Engineer: The target is 7,8-dihydroneopterin aldolase: MDGLDEIALTGLRVFGRHGVFDFEREQGQHFVIDVVLKLRTAEAARTDDVRDTVHYGEVADAIVAIVAGEPVNLIETLAERIAVAVLADRRLASVRVTVHKPSAPIEAEFSDVSVSIERASIERASIERAAIDFPRSTP

The starting antibody Fv, with heavy (HC) and light (LC) chains each numbered sequentially, is: VH: QVQLVQSGAEVKKPGASVKVSCKAFGYTFTDSIFHWVRQAPGQGLEWVGWINPKNGETNYAQKFQGRVTMTRDTSISTAYMELSRLRSDDTAVYYCARGNIEHAAFDIWGQGTMVTVSS VL: DIQMTQSPSSVSASVGDRVTIACRASESIFVLVNWYQQRPGKAPQLLIYAAVILKSGVPSRFSGSGSGTDFTLTINSLQPEDFATYYCQQKRSSPLTFGGGTKLEIK

The two are predicted to dock like this:
Amino acid sequence: MDGLDEIALTGLRVFGRHGVFDFEREQGQHFVIDVVLKLRTAEAARTDDVRDTVHYGEVADAIVAIVAGEPVNLIETLAERIAVAVLADRRLASVRVTVHKPSAPIEAEFSDVSVSIERASIERASIERAAIDFPRSTP
Amino acid sequence: QVQLVQSGAEVKKPGASVKVSCKAFGYTFTDSIFHWVRQAPGQGLEWVGWINPKNGETNYAQKFQGRVTMTRDTSISTAYMELSRLRSDDTAVYYCARGNIEHAAFDIWGQGTMVTVSS
Amino acid sequence: DIQMTQSPSSVSASVGDRVTIACRASESIFVLVNWYQQRPGKAPQLLIYAAVILKSGVPSRFSGSGSGTDFTLTINSLQPEDFATYYCQQKRSSPLTFGGGTKLEIK
């Protein structure tokens, strides 16, 4: 049990040119991004100060910069880039990133294709190890 | 293949105007925002503004308001920056740069256009 | 406007050294920072975007870190071709602003 809270950004729709086919690179398509941030929110709730939490508007801007930026072949790569960038904020213990590609060039009837990954920070691993091995002095 | 090619160097007198062009190759011209950035000799980079070639919308740094005009011609995939009432401190290399969207990084830069303002 | 302050303004280092360049934003900007390299007489080139993502083709000896107000660019095992000036740039809000630059000189 990590005792962490979640901030979720769901359904962020961004135009990008990711894919292996030339027509994907030339024409582009919309991708949909979900992120779930794991962090402690209690201090921010006590102080009511945005500086004590991760600003979800800025998270959205970072995701847009990545998805609308340099194309990659795989949505797995795109998800990894988003996770790495978001986890640069060391207040986050982990992030789950889901990249949806609903217009994927598949000759079949389907509603969506997605990749979901979860990544933990080095700080999260250290916090969890310390909680197991040593008593915490504060909540 | 993807590149931005700018017009040649210009020498101007104070009070004149200069118009620098930036032609896009290897991608669909209207899919990216064009930024203009200048660099005075021996100095750092200074953002001038952007133009959205799809609709012609512009945004200029306050320092250049009233003196700069950014335009484009979609039929020849070319963006333009015109700077009027030139002063000697406008001497700089002027770069165009591509951002995919207005807040994206500048992934492709033109080679630069030296504009010299001297009497 | 968001001011970007780079330090040092110049650094001299040897091939193989580790070099760290700092950039501080005047207000919190999350990871909305890009890094550019400019070789003498050339246009700037994008190295890193979103504070930490290397542009394709950039050697892995380059890395970026930071969030909020404090950002760093690190070059591990410095090479002769890394002689250049480096700029950070915020993209959080208009007007877009650059740091003053850090000139890296190779001994």
């Amino acid at each position: 049990m990590d005792g962490l809270d979640e901030i979720a950004l769901t359904g962020l729709r961004v135009f990008g040119r990711h894919g292996v086919f030339d027509f994907e690179r030339e024409q582009g398509q919309h991708f949909v991004i979900d992120v779930v941030l794991k962090l402690r929110t209690a201090e921010a709730a006590r102080t009511d100060d945005v500086r004590d939490t991760v600003h979800y508007g800025e998270v959205a801007d970072a995701i847009v910069a990545i998805v609308a930026g340099e194309p990659v072949n795989l949505i797995e790569t795109l998800a990894e880039r988003i996770a790495v960038a978001v986890l640069a904020d060391r207040r986050l213990a982990s992030v789950r990133v889901t990249v949806h590609k609903p217009s994927a060039p598949i000759e079949a009837e389907f509603s969506d294709v997605s990749v979901s990954i979860e990544r933990a920070s080095i700080e999260r691993a250290s916090i969890e190890r310390a909680a197991i091995d040593f008593p915490r002095s504060t909540p | 293949q993807v590149q931005l090619v700018q017009s040649g160097a210009e020498v101007k007198k104070p009070g004149a105007s200069v118009k620098v062009s930036c032609k896009a190759f290897g991608y669909t011209f209207t899919d990216s925002i064009f930024h203009w950035v200048r660099q005075a000799p021996g100095q750092g980079l200074e953002w001038v503004g952007w133009i959205n070639p799809k609709n012609g919308e512009t945004n200029y740094a306050q320092k250049f308001q009233g003196r700069v005009t950014m335009t484009r011609d979609t039929s020849i995939s070319t963006a333009y920056m015109e700077l009027s009432r030139l002063r000697s401190d406008d001497t700089a290399v002027y770069y165009c740069a591509r951002g995919n969207i207005e807040h994206a990084a500048f992934d492709i830069w033109g080679q630069g256009t030296m504009v010299t303002v001297s009497s | 406007d968001i001011q970007m302050t780079q330090s040092p303004s110049s650094v001299s280092a040897s091939v193989g050294d580790r070099v760290t360049i700092a950039c501080r934003a005047s207000e919190s900007i999350f990871v909305l920072v890009n890094w550019y390299q400019q070789r003498p007489g050339k246009a700037p080139q994008l190295l890193i975007y979103a504070a930490v993502i290397l542009k394709s083709g950039v050697p892995s000896r380059f890395s970026g870190s930071g969030s909020g107000t404090d950002f760093t660019l690190t070059i591990n095992s410095l090479q002769p071709e890394d002689f250049a000036t480096y700029y950070c740039q915020q993209k959080r809000s208009s007007p877009l602003t650059f740091g003053g630059g850090t000139k890296l000189e190779i001994k």

Analyst: None of these binders has been made or tested; all structures and binding effects are predictions.

Engineer: HC N100 hydrogen-bonds to the backbone of target A68, while LC Y49 rests against target I66 and hydrogen-bonds to R81. With HC N100D/LC Y49R, would the complex be more or less stable?

Analyst: Much less stable, as predicted. No reliable binding pose emerges. An arginine near target R81 may be repelled, but the two substitutions cannot be judged separately.

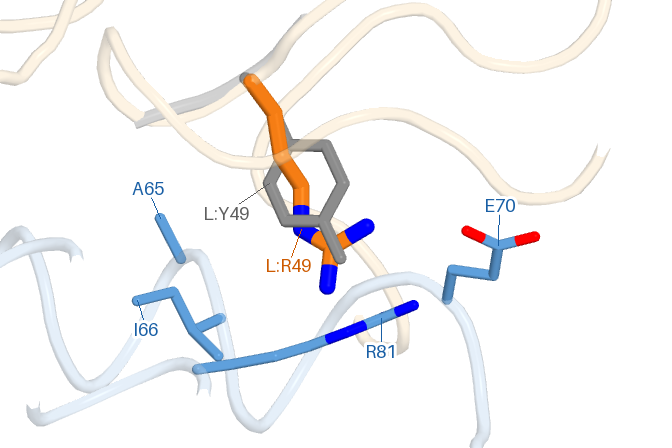
LC Y49R overlaid on the parent pose near target I66, E70 and R81, with the old side chain gray, the new one orange and target residues blue. These views use one predicted model apiece and draw its polar contacts as dashes; the text follows the consensus of the predictions, so the two can differ.

Engineer: LC V52 sits against target V84 and A85. What does LC V52L do to affinity?

Analyst: It sharply reduces predicted affinity, leaving no convincing pose. This spot against the helix probably lacks room for a longer side chain.

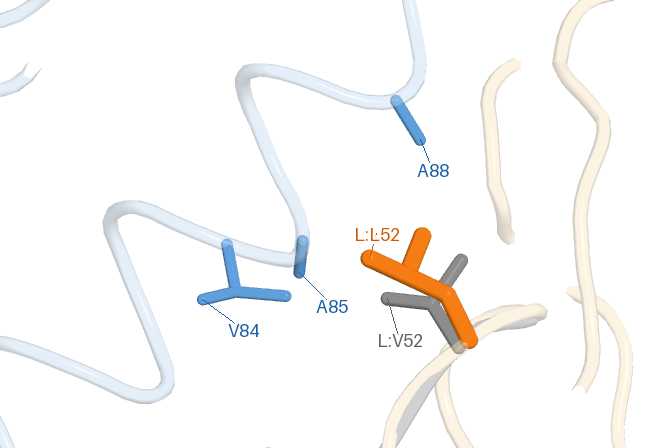
LC V52L overlaid on the parent pose beside target V84, A85 and A88.

Engineer: LC F30 contacts target E58, V59, A62, V86 and D89. Does LC F30R leave affinity intact?

Analyst: No, predicted affinity drops steeply, and the binder cannot be placed with confidence. Despite the two acidic residues, this patch seems to need a nonpolar ring against its valines and alanine.

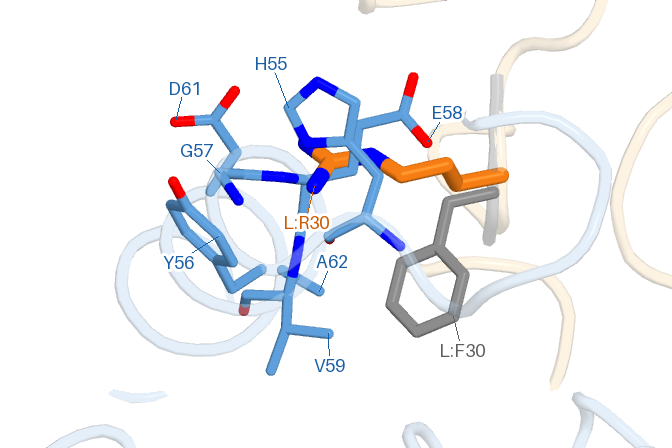
LC F30R overlaid on the parent pose near target H55, E58, V59, D61 and A62.

Engineer: LC I53 leans on target R81. Say we introduce LC I53V: gain, loss or no real change?

Analyst: A large predicted loss, with no dependable pose. Valine is one carbon smaller and may fall short of the target surface.

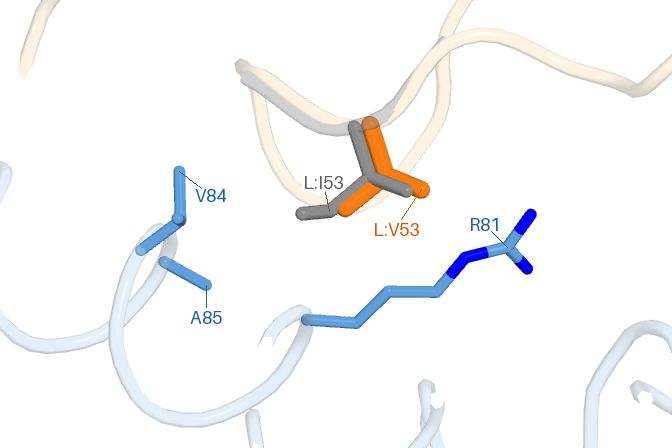
LC I53V with target R81, V84 and A85.

Engineer: LC I53 still has that contact, and LC K55 only grazes target E70. Does the LC I53L/K55H mutant lose affinity?

Analyst: No, it gains predicted affinity and becomes the parent sequence. LC L53 reaches target I66, V84 and A85 as well as R81, and LC H55 hydrogen-bonds to target E70. Leucine's branching may suit this nonpolar patch better, though either substitution could account for the gain.

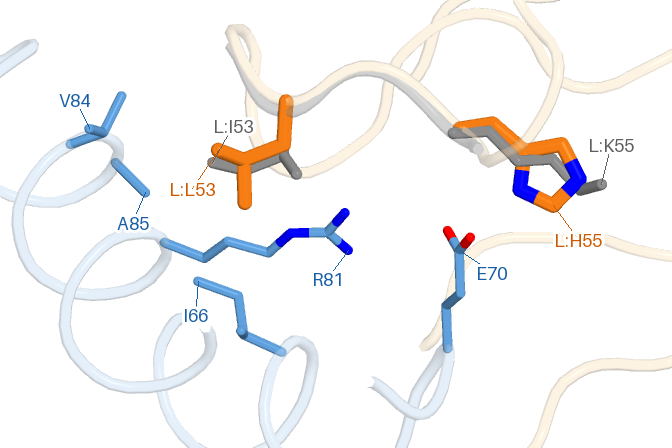
LC I53L/K55H with target I66, E70, R81, V84 and A85.

Engineer: LC F30 covers the patch around target V59 and V86, whereas LC L54 just brushes target E70 and R81. Would LC F30S/L54Y make the complex more or less stable?

Analyst: Far less stable in the prediction, with no trustworthy pose. Losing the large ring is a plausible cause, as with LC F30R, but the tyrosine could contribute.

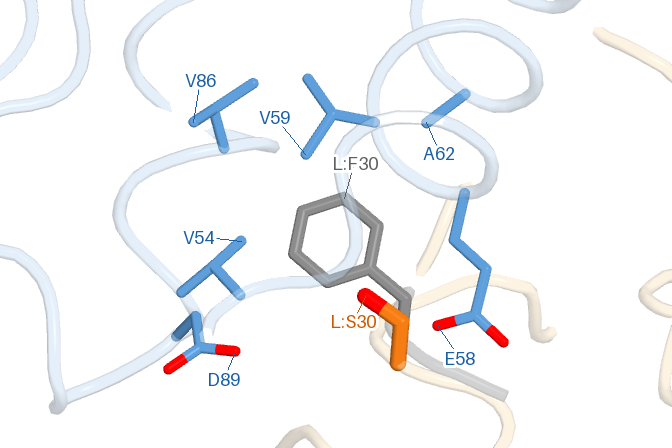
LC F30S overlaid on the parent pose near target E58, V59, A62, V86 and D89.

Engineer: What does LC L54Q alone do to affinity, given that leucine's marginal contacts?

Analyst: It leaves predicted affinity about the same, so the parent sequence stays. The glutamine only skims target R81, suggesting that this side chain contributes little.

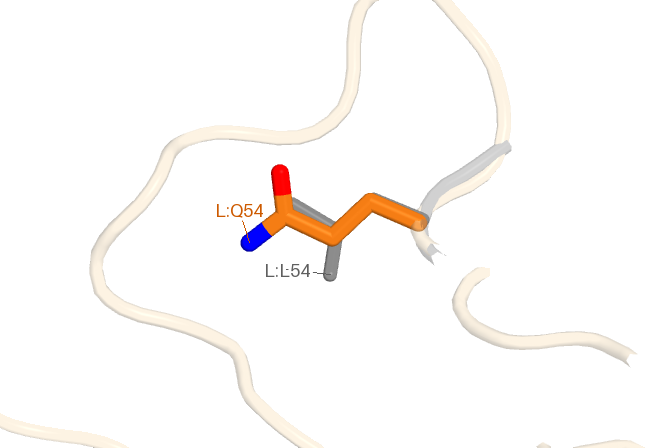
LC L54Q, with no target residue close enough to be drawn.

Engineer: HC I101 lies against target V64 and A68. Does affinity survive HC I101P?

Analyst: No, computed affinity falls heavily, and no clear pose remains. Proline probably gives up nonpolar contact with the helix and may also distort the CDR-H3 backbone.

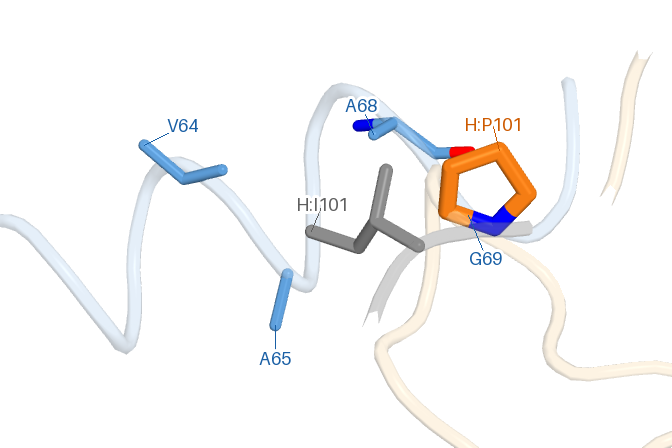
HC I101P overlaid on the parent pose beside target V64, A65, A68 and G69.

Engineer: Back to HC N100 and its hydrogen bond to the target A68 backbone. Is HC N100R a gain, a loss or no real change?

Analyst: A predicted gain, and it joins the parent sequence. The arginine lies along target A68 and G69 and hydrogen-bonds to the G69 backbone. Its longer reach past the helix end apparently outweighs the like charge of nearby target R17.

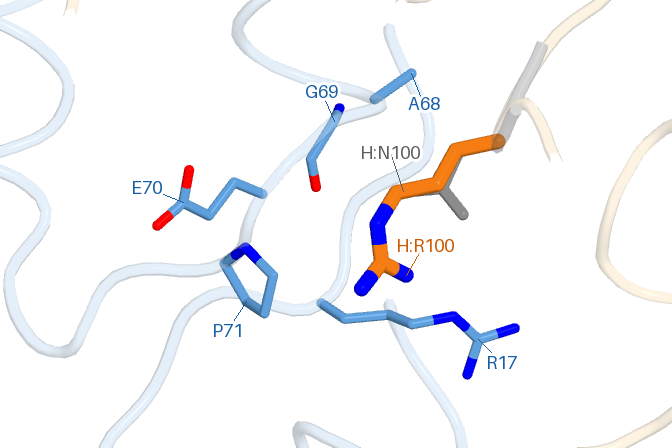
HC N100R with target R17, A68, G69, E70 and P71.

Engineer: LC K91 scarcely reaches target A65. Does the LC K91F mutant lose affinity?

Analyst: No, modelled affinity rises, and this substitution is carried forward too. The ring settles against target A65, whose methyl group likely suits a nonpolar neighbor better than a charged one.

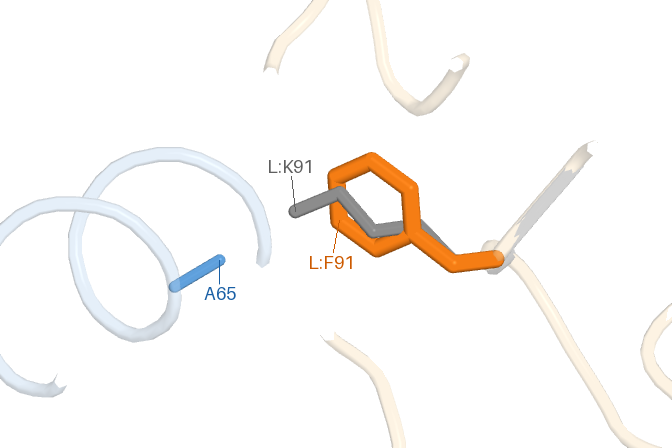
LC K91F with target A65.

Engineer: LC L32 touches target E58, D61 and A62, next to the patch under LC F30. Would LC F30Y/L32N give a more or less stable complex?

Analyst: A much less stable one is predicted. The pose shifts, neither new residue holds a steady contact, and LC S67 loses its hydrogen bond to target D89. Added polarity may disrupt the packing around target A62, but neither substitution is isolated here.

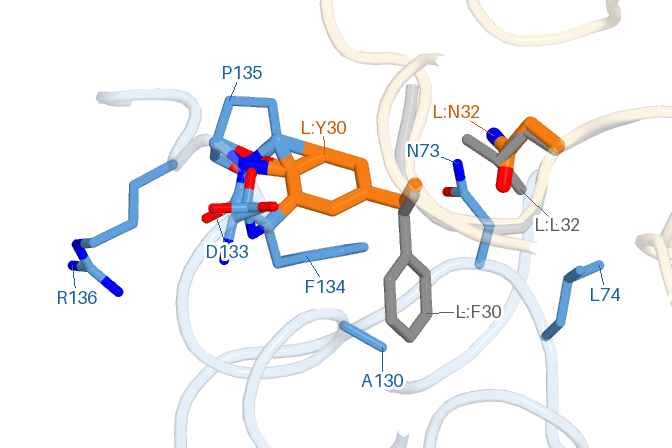
LC F30Y/L32N, with the parent overlaid on the mutant's pose, near target N73, L74, F134 and R136.

Engineer: What does LC L32F alone do to affinity, replacing that leucine against target E58, D61 and A62?

Analyst: It reduces predicted affinity. The ring keeps the same three neighbors. Elsewhere, HC E102 meets target V64, LC S67 meets target A88, and LC R92 gains a salt bridge to target D61. However, HC R100 loses its packing against target A68, and HC I101 loses both target V64 and A68. The extra bulk may ease those CDR-H3 residues off the helix, costing more than the new contacts repay.

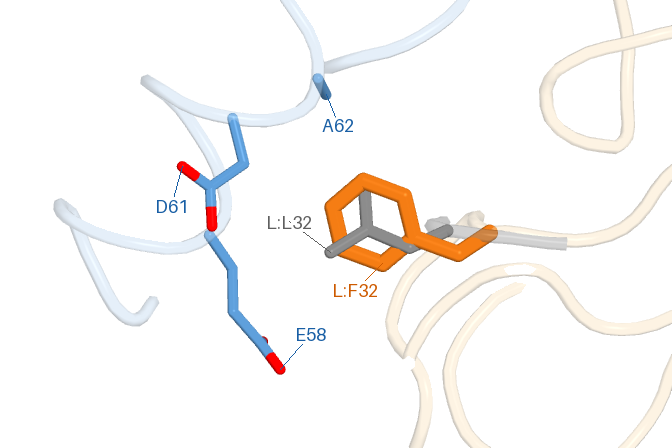
LC L32F with target E58, D61 and A62.

Engineer: In the parent sequence, HC I101 still covers target V64 and A68. Does HC I101E leave affinity intact?

Analyst: No, expected affinity drops greatly. The binder shifts, the glutamate makes a backbone hydrogen bond with target R81, and HC R100 loses contact with target P71. As with proline, losing isoleucine's nonpolar packing probably matters, and burying a charge there would be costly.

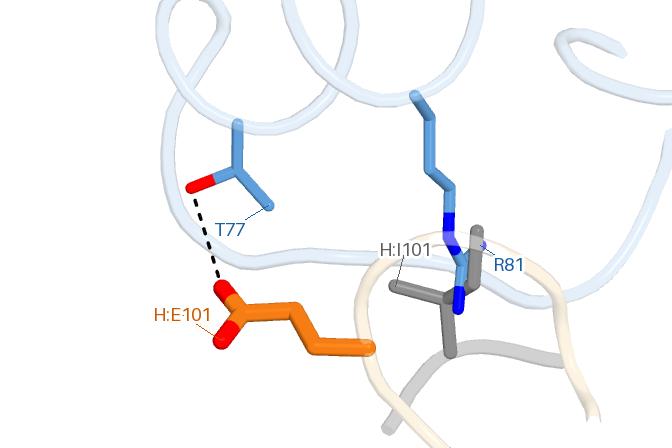
HC I101E, with the parent overlaid on the mutant's pose, near target T77 and R81.

Engineer: LC L54 now has only a glancing contact with target E70. Does the LC L54K mutant lose affinity?

Analyst: No, predicted affinity is roughly preserved, and the parent sequence stays. Lysine makes no lasting target contact, which, like the glutamine result, suggests a peripheral position.

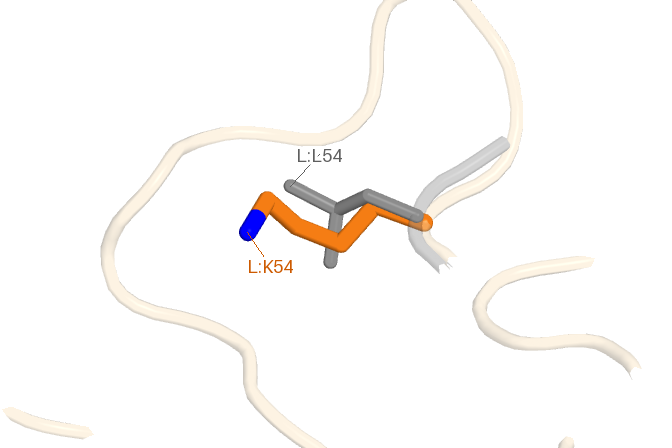
LC L54K, with no target residue close enough to be drawn.

Engineer: Which design comes out best overall?

Analyst: The one carrying HC N100R and LC I53L/K55H/K91F. It has a confidently modelled interface and is predicted to bind far better than the start: VH: QVQLVQSGAEVKKPGASVKVSCKAFGYTFTDSIFHWVRQAPGQGLEWVGWINPKNGETNYAQKFQGRVTMTRDTSISTAYMELSRLRSDDTAVYYCARGRIEHAAFDIWGQGTMVTVSS VL: DIQMTQSPSSVSASVGDRVTIACRASESIFVLVNWYQQRPGKAPQLLIYAAVLLHSGVPSRFSGSGSGTDFTLTINSLQPEDFATYYCQQFRSSPLTFGGGTKLEIK

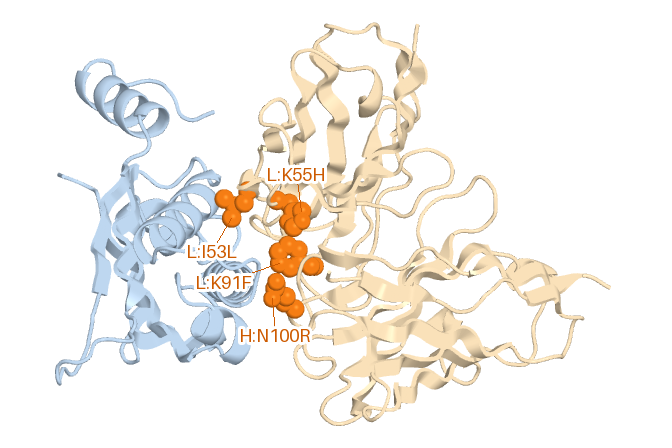
The whole final complex, with the target pale blue, the binder pale orange and the substituted side chains as orange spheres.

Engineer: What does this target want from a binder?

Analyst: The predictions favor closely fitted nonpolar side chains over the target helices containing E58 to A68 and R81 to A88. That means phenylalanine at LC 30 and 91, leucine at LC 32, the smaller valine at LC 52, and isoleucine at HC 101. Leucine at LC 53 is favored together with histidine at LC 55, which hydrogen-bonds to target E70.

Around that core, they favor a long arginine at HC 100, lying along target A68, G69 and P71. The best model also holds salt bridges from HC D31 to target R17 and LC R92 to target E58, plus hydrogen bonds from LC Y49, S56 and S67 to target R81, E70 and D89, respectively.

They disfavor arginine at LC 30, glutamate or proline at HC 101, extra bulk at LC 32 or 52, and a shorter side chain at LC 53. LC 54 accepts glutamine or lysine, with no predicted benefit.